# Minibinder mutants against an Lrp/AsnC family regulator

The target is an Lrp/AsnC family transcriptional regulator from Actinomycetota.

Target sequence: MADQLIDETDREILELLREDARRTLGDIGARVTLSTAAVKRRIDRMQENGVIVGYTVQIDHAKLGWGIEAFTELRFTGTTKVGEIVRTTTRMPEAQAVFTIAGDPDALVWLRVRDMGHLQRTIDEIRRHHQVTGTKTLMVLDSWTRGQQWPQPS

Starting binder sequence: SLTPAEKERLRKLLAIRGAQFDEFSARLARAIAEYGPDDVETQEFIDIKVNFKKTYDRLEAIYNQ

All structures and effects on binding described here are computer predictions rather than measurements.

## The middle of the interface

Gln20, in the binder's first helix, rests against the target's Ile68. What does Q20V do?

Result: The mutant is expected to be a weaker binder, so the starting design remains the parent sequence. It cannot be placed reliably on the target, which leaves its contacts unknown. Short, branched valine may lack the reach and polar tip that suit glutamine here.

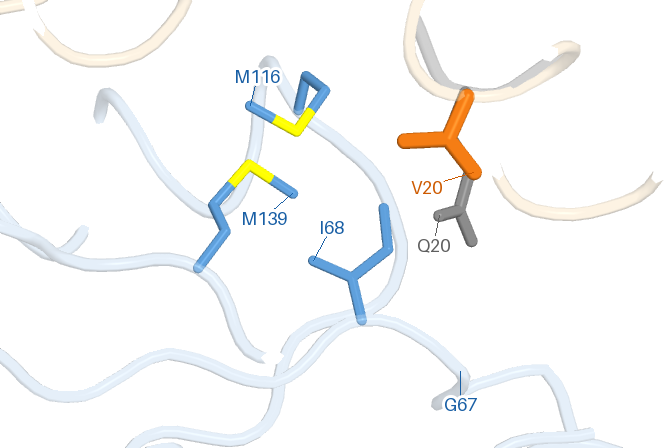
Q20V, with the old side chain in gray, the new one in orange and the target's Gly67, Ile68, Met116 and Met139 in blue. Here and below, any dashes link polar atoms that lie close in one sampled model; a bond that most other predictions lack is treated as absent in the text.

Ala31, farther along helix 1, makes no lasting contact with the target. How does A31M fare?

Result: A stronger binder is expected, and this mutant becomes the parent sequence. Met31 reaches the target's Gln120, probably covering surface that alanine is too short to touch. The binder's Gln20 also shifts from the target's Ile68 to Met116, whose backbone gains a hydrogen bond with the binder's Glu23.

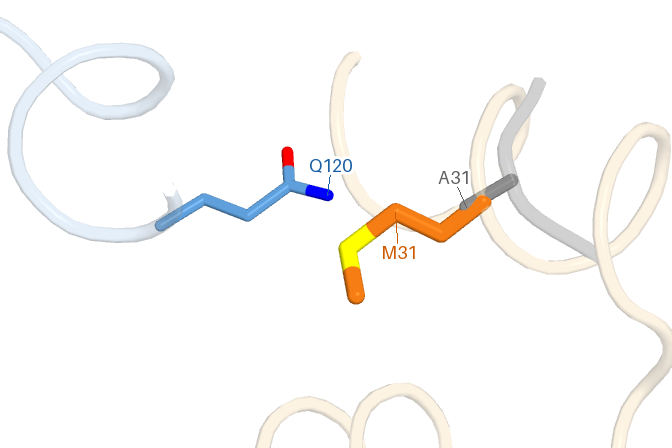
A31M beside the target's Gln120.

In helix 2, the binder's Phe45 lies against Gln120 and Ile123 of a target helix. What follows from F45A?

Result: This is expected to be a weaker binder, and Phe45 stays. Alanine only grazes Gln120 and no longer reaches Ile123. Removing the ring likely leaves a gap that small contact gains elsewhere cannot offset.

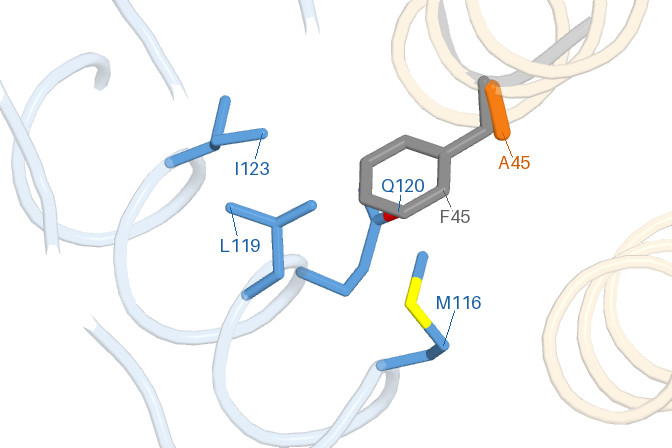
F45A with the target's Met116, Leu119, Gln120 and Ile123.

On helix 1, Lys12 brushes the target's Ser154, while Phe24 sits against its Met116 and Met139. What is the effect of K12Q+F24Y?

Result: The pair is expected to give a weaker binder and is dropped. Gln12 has no consistent partner, and Tyr24 keeps only Met116. A hydroxyl may be unwelcome among the methionines, but the effects of the two mutations cannot be separated.

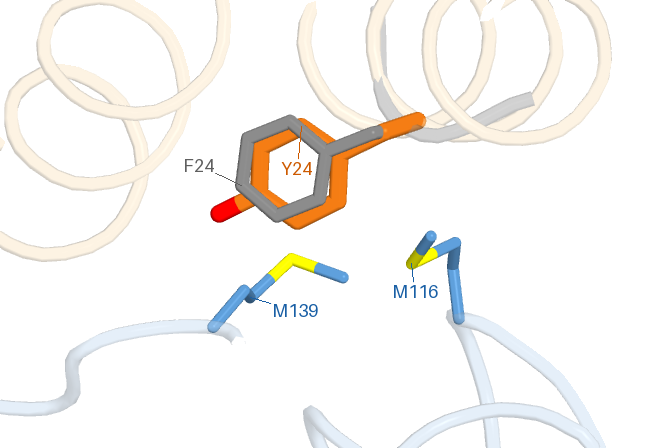
F24Y next to the target's Met116 and Met139.

## Along the target's strands and loops

Arg17 in helix 1 lies along the target's Leu141 and hydrogen bonds to its backbone. What happens with R17F?

Result: A far weaker binder is expected, so the parent sequence stands. No dependable arrangement of the complex emerges. A rigid aromatic ring may be a poor substitute for arginine's slender, flexible chain and polar end.

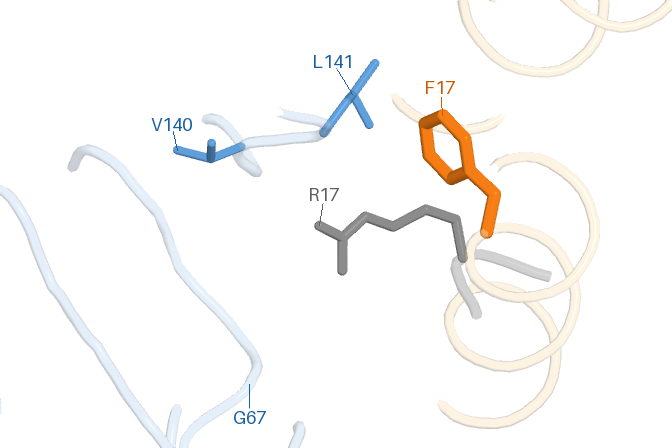
R17F with the target's Gly67, Val140 and Leu141.

In the current parent sequence, Gln20 hydrogen bonds to the backbone of the target's Gly67 and touches its Met116. How does Q20L compare?

Result: The mutant is expected to be a weaker binder and is set aside. Leucine nestles against the target's Ile68 and Met116, but its side chain cannot bond to Gly67, and the binder's Glu23 loses its bond to the Met116 backbone. Nonpolar packing apparently fails to repay these polar losses.

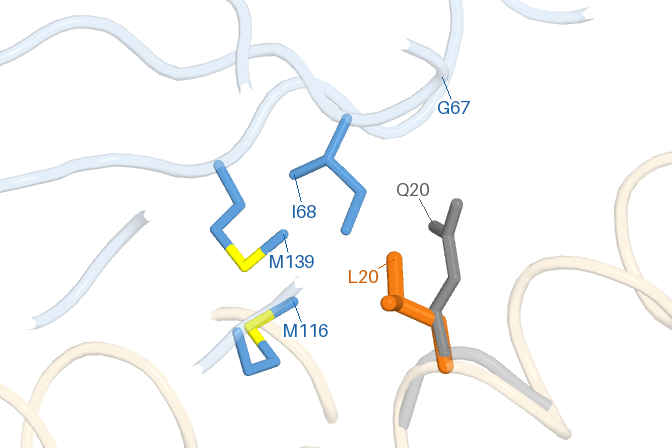
Q20L among the target's Gly67, Ile68, Met116 and Met139.

Tyr56, in helix 2, has only a glancing contact with the target's Leu141. What does Y56I do?

Result: Tyr56 is retained, since the mutant is expected to be a weaker binder. Ile56 makes no regular contact, and the binder's Gln20 comes away from the target's Met116. These small differences do not clearly explain the outcome.

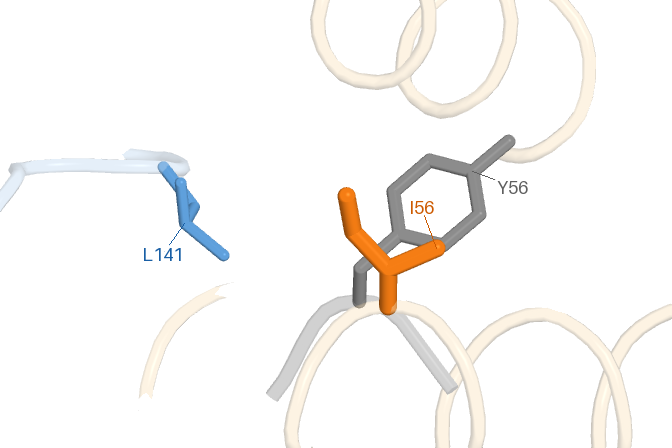
Y56I near the target's Leu141.

Ile48 in helix 2 presses against Thr137 and Met139 on a target strand. What comes of I48Y?

Result: This mutant is expected to be a much weaker binder and is not kept. Its position on the target is too uncertain for contacts to be read. The likeliest reading is that tyrosine is too bulky for a space that isoleucine fits closely.

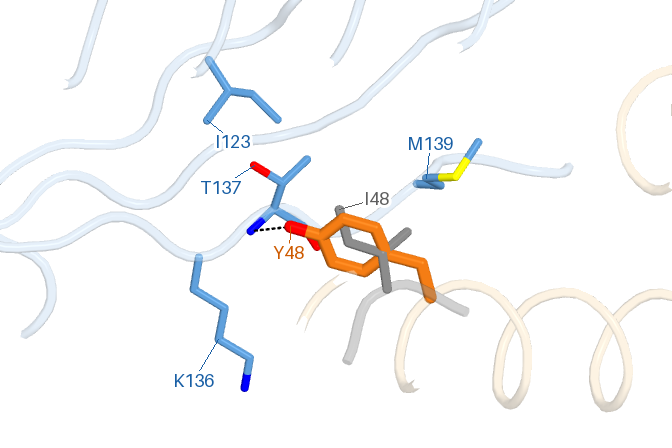
I48Y with the target's Ile123, Lys136, Thr137 and Met139.

## Around the binder's N-terminal end

The binder's Lys12 lightly touches the target's Ser154, and its neighbor Leu13 leans on the target's Asp142. How does K12Y+L13Q fare?

Result: A weaker binder is expected, and neither mutation is carried forward. Tyr12 finds no stable contact, while Gln13 only skims the target's Leu141 and Asp142. Looser packing at position 13 is a plausible cause, though the change at position 12 may contribute.

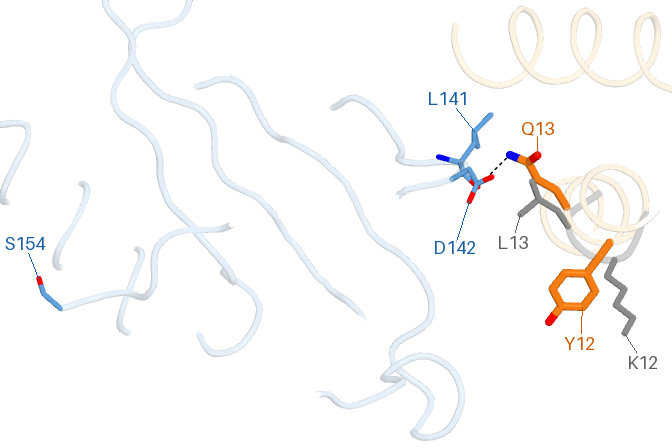
K12Y+L13Q with the target's Leu141, Asp142 and Ser154.

Arg9, early in helix 1, forms a salt bridge with Asp142 in a target loop. What is the effect of R9A?

Result: The mutant is expected to be a weaker binder, leaving the parent sequence as it is. Ala9 has no persistent contact with the target, which suggests that this position benefits from a side chain able to reach and pair with Asp142.

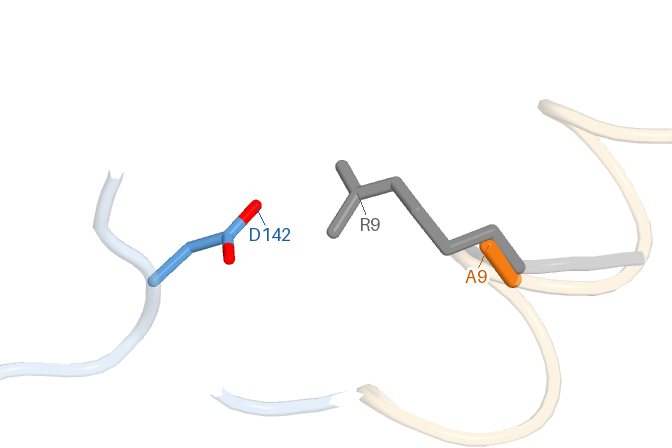
R9A opposite the target's Asp142.

While Arg9 pairs with the target's Asp142, Glu41 in helix 2 touches and hydrogen bonds to the target's Gln120, close to the like-charged Asp124. What does R9H+E41R do?

Result: Together the mutations are expected to make a stronger binder, which becomes the parent sequence. His9 hydrogen bonds to the target's Asp142, Trp150 and the backbone of Gln152, and fits against Trp150, Pro151 and Gln152. Arg41 lies on the target's Asp124, and the binder's Tyr35 now bonds to Gln120. Both the broader hold on the loop and relief of charge repulsion could help, but neither mutation is tested alone.

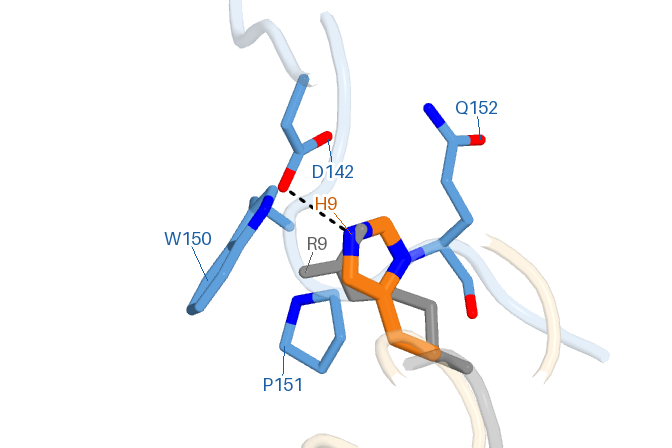
R9H with the target's Asp142, Trp150, Pro151 and Gln152.

Glu6 in helix 1 now rests on the target's Trp150 and Pro151. What happens with E6L?

Result: The mutant is expected to bind about as well as the parent sequence, which is kept. Leu6 makes only faint contact with those residues, and the binder's His9 loses its bond to the target's Gln152 backbone. These contacts at the rim seem to matter little.

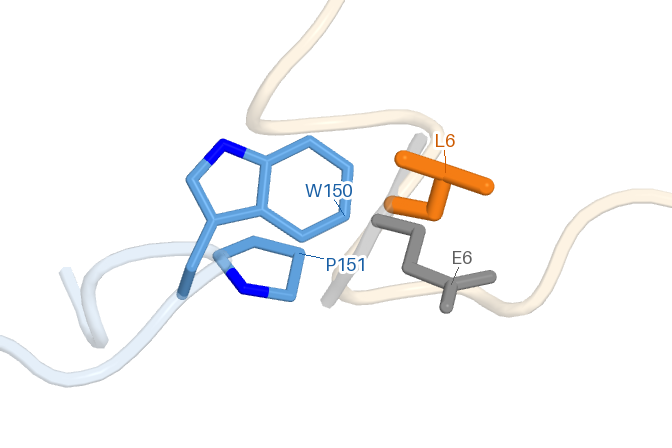
E6L beside the target's Trp150 and Pro151.

Ser1 sits in the loop that begins the binder, with no regular partner on the target. How does S1G compare?

Result: Essentially no change in binding is expected, and Ser1 stays. Gly1 is likewise unengaged, as might be anticipated at a free chain end. The binder's distant Leu59 picks up the target's Leu141, without evident benefit.

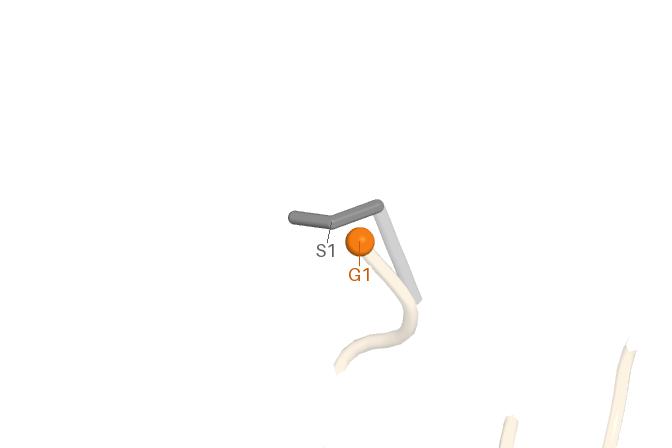
S1G, with no target residue near enough to be drawn.

## Helix 1 opposite the target's Met116 and Leu141

The binder's Arg27 lies across Met116 and Gly117 of a target helix and hydrogen bonds to its Gln120. What follows from R27L?

Result: A binder of similar strength is expected, so the parent sequence keeps Arg27. Leu27 sits against Met116 and Gln120, and the binder's Gln20 regains contact with the target's Ile68. The new packing may roughly balance the lost hydrogen bond.

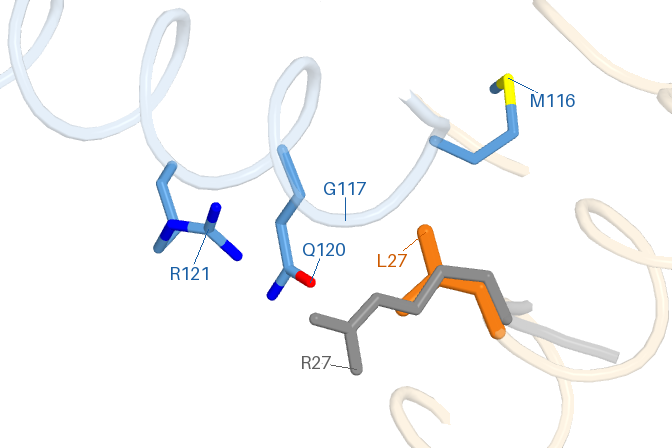
R27L with the target's Met116, Gly117, Gln120 and Arg121.

The ring of the binder's Phe24 contacts the target's Met116 and Met139. What does F24L do?

Result: This mutant is expected to be a stronger binder and takes over as the parent sequence. Leu24 touches only Met116, but in helix 2 Asn51 now meets the target's Leu138, and Leu59 its Leu141. A smaller side chain that is still nonpolar may let the binder settle more snugly along the target.

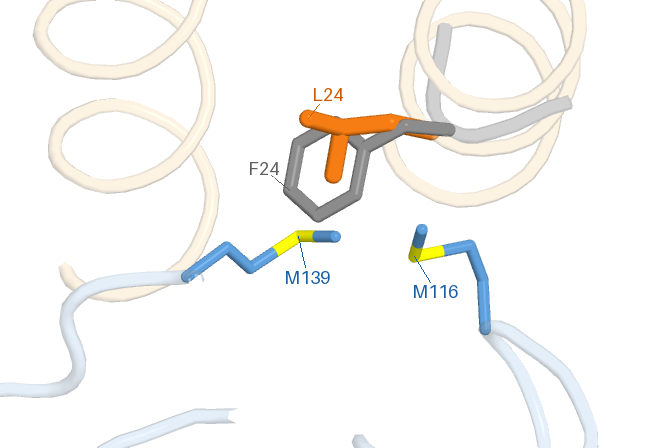
F24L next to the target's Met116 and Met139.

The binder's Arg17 still runs alongside the target's Leu141 and bonds to its backbone. How does R17W fare?

Result: The mutant is expected to be a far weaker binder and is discarded. Trp17 preserves both the packing and the backbone bond. However, the binder's His9 loses its hydrogen bonds to the target's Asp142 and Trp150, and Glu6 parts from the target's Pro151. Taken with R17F, this suggests that aromatic bulk here disturbs the surrounding fit, even when the local contacts survive.

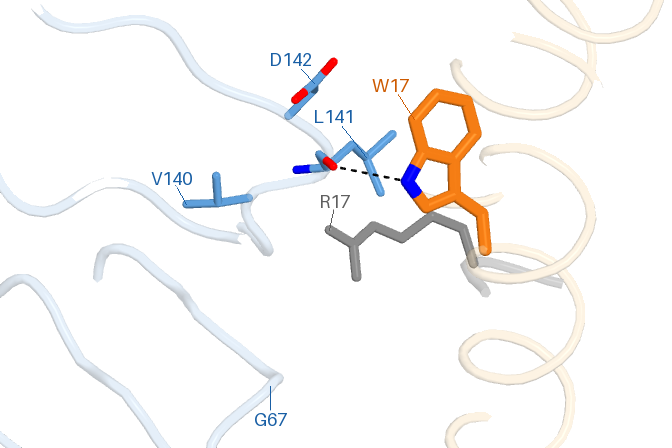
R17W with the target's Gly67, Val140, Leu141 and Asp142.

The binder's Gln20 bonds to the target's Gly67 backbone, and one helical turn away Leu24 rests on the target's Met116. What is the effect of Q20G+L24N?

Result: A much weaker binder is expected, and the parent sequence is unchanged. The mutant has no trustworthy placement on the target. Glycine removes the bonding side chain and tends to loosen helices, while asparagine puts a polar group against methionine. Either or both could be responsible.

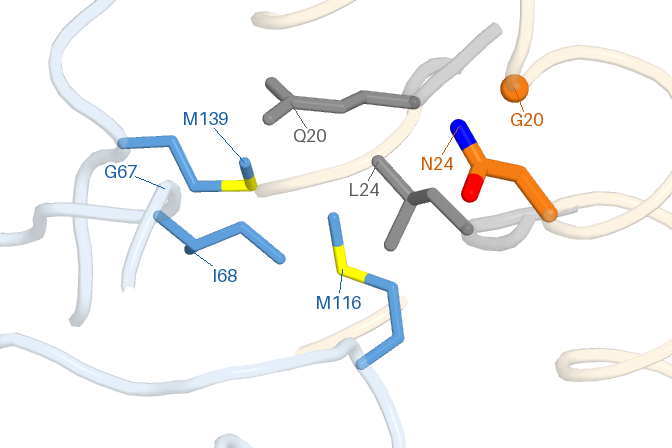
Q20G+L24N laid onto the pose of the parent sequence, with the target's Gly67, Ile68, Met116 and Met139.

## The interface as a whole

The best design carries R9H+F24L+A31M+E41R. It is expected to be a far stronger binder than the starting design, and its interface is predicted with confidence.

Final binder sequence: SLTPAEKEHLRKLLAIRGAQFDELSARLARMIAEYGPDDVRTQEFIDIKVNFKKTYDRLEAIYNQ

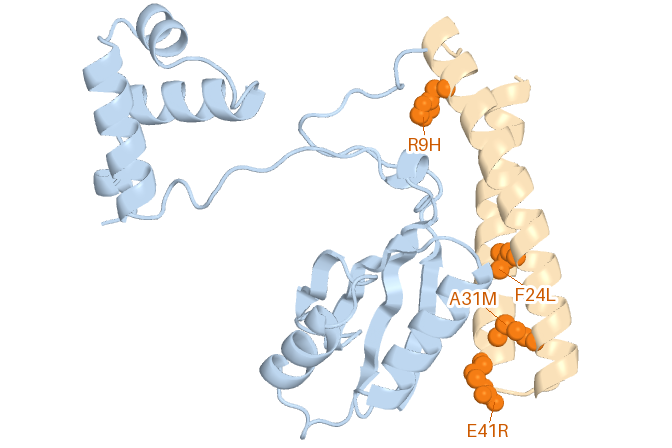
The whole final complex, with the target in pale blue, the binder in pale orange and the side chains that differ from the start as orange spheres.

The predictions favor a nonpolar center with carefully sized side chains. The binder's Leu24 meets the target's Met116, Met31 reaches Gln120, Phe45 covers Leu119 and Gln120, and Ile48 fits against Thr137 and Met139. Alanine appears too small at positions 31 and 45, tyrosine appears too large at 48, and leucine is preferred to phenylalanine at 24.

Around that center, they favor polar side chains that reach the target's backbone: Arg17 to Leu141 and Gln20 to Gly67. His9, against the target's Asp142 and Trp150, and Arg41, against its acidic Asp124, are favored as a pair. The binder's Glu44 forms a salt bridge with the target's Arg127 and bonds to Thr135 and Thr137, while the binder's Phe52 covers Met139 and Leu141, although no mutant tests either position.

Binder positions 1, 6 and 27 tolerate the substitutions tried. The predictions argue against aromatic rings at 17, valine or leucine at 20, alanine at 9 and isoleucine at 56. Polar replacements at 13 and 24 and glycine at 20 also look unfavorable, though that evidence comes only from paired mutations.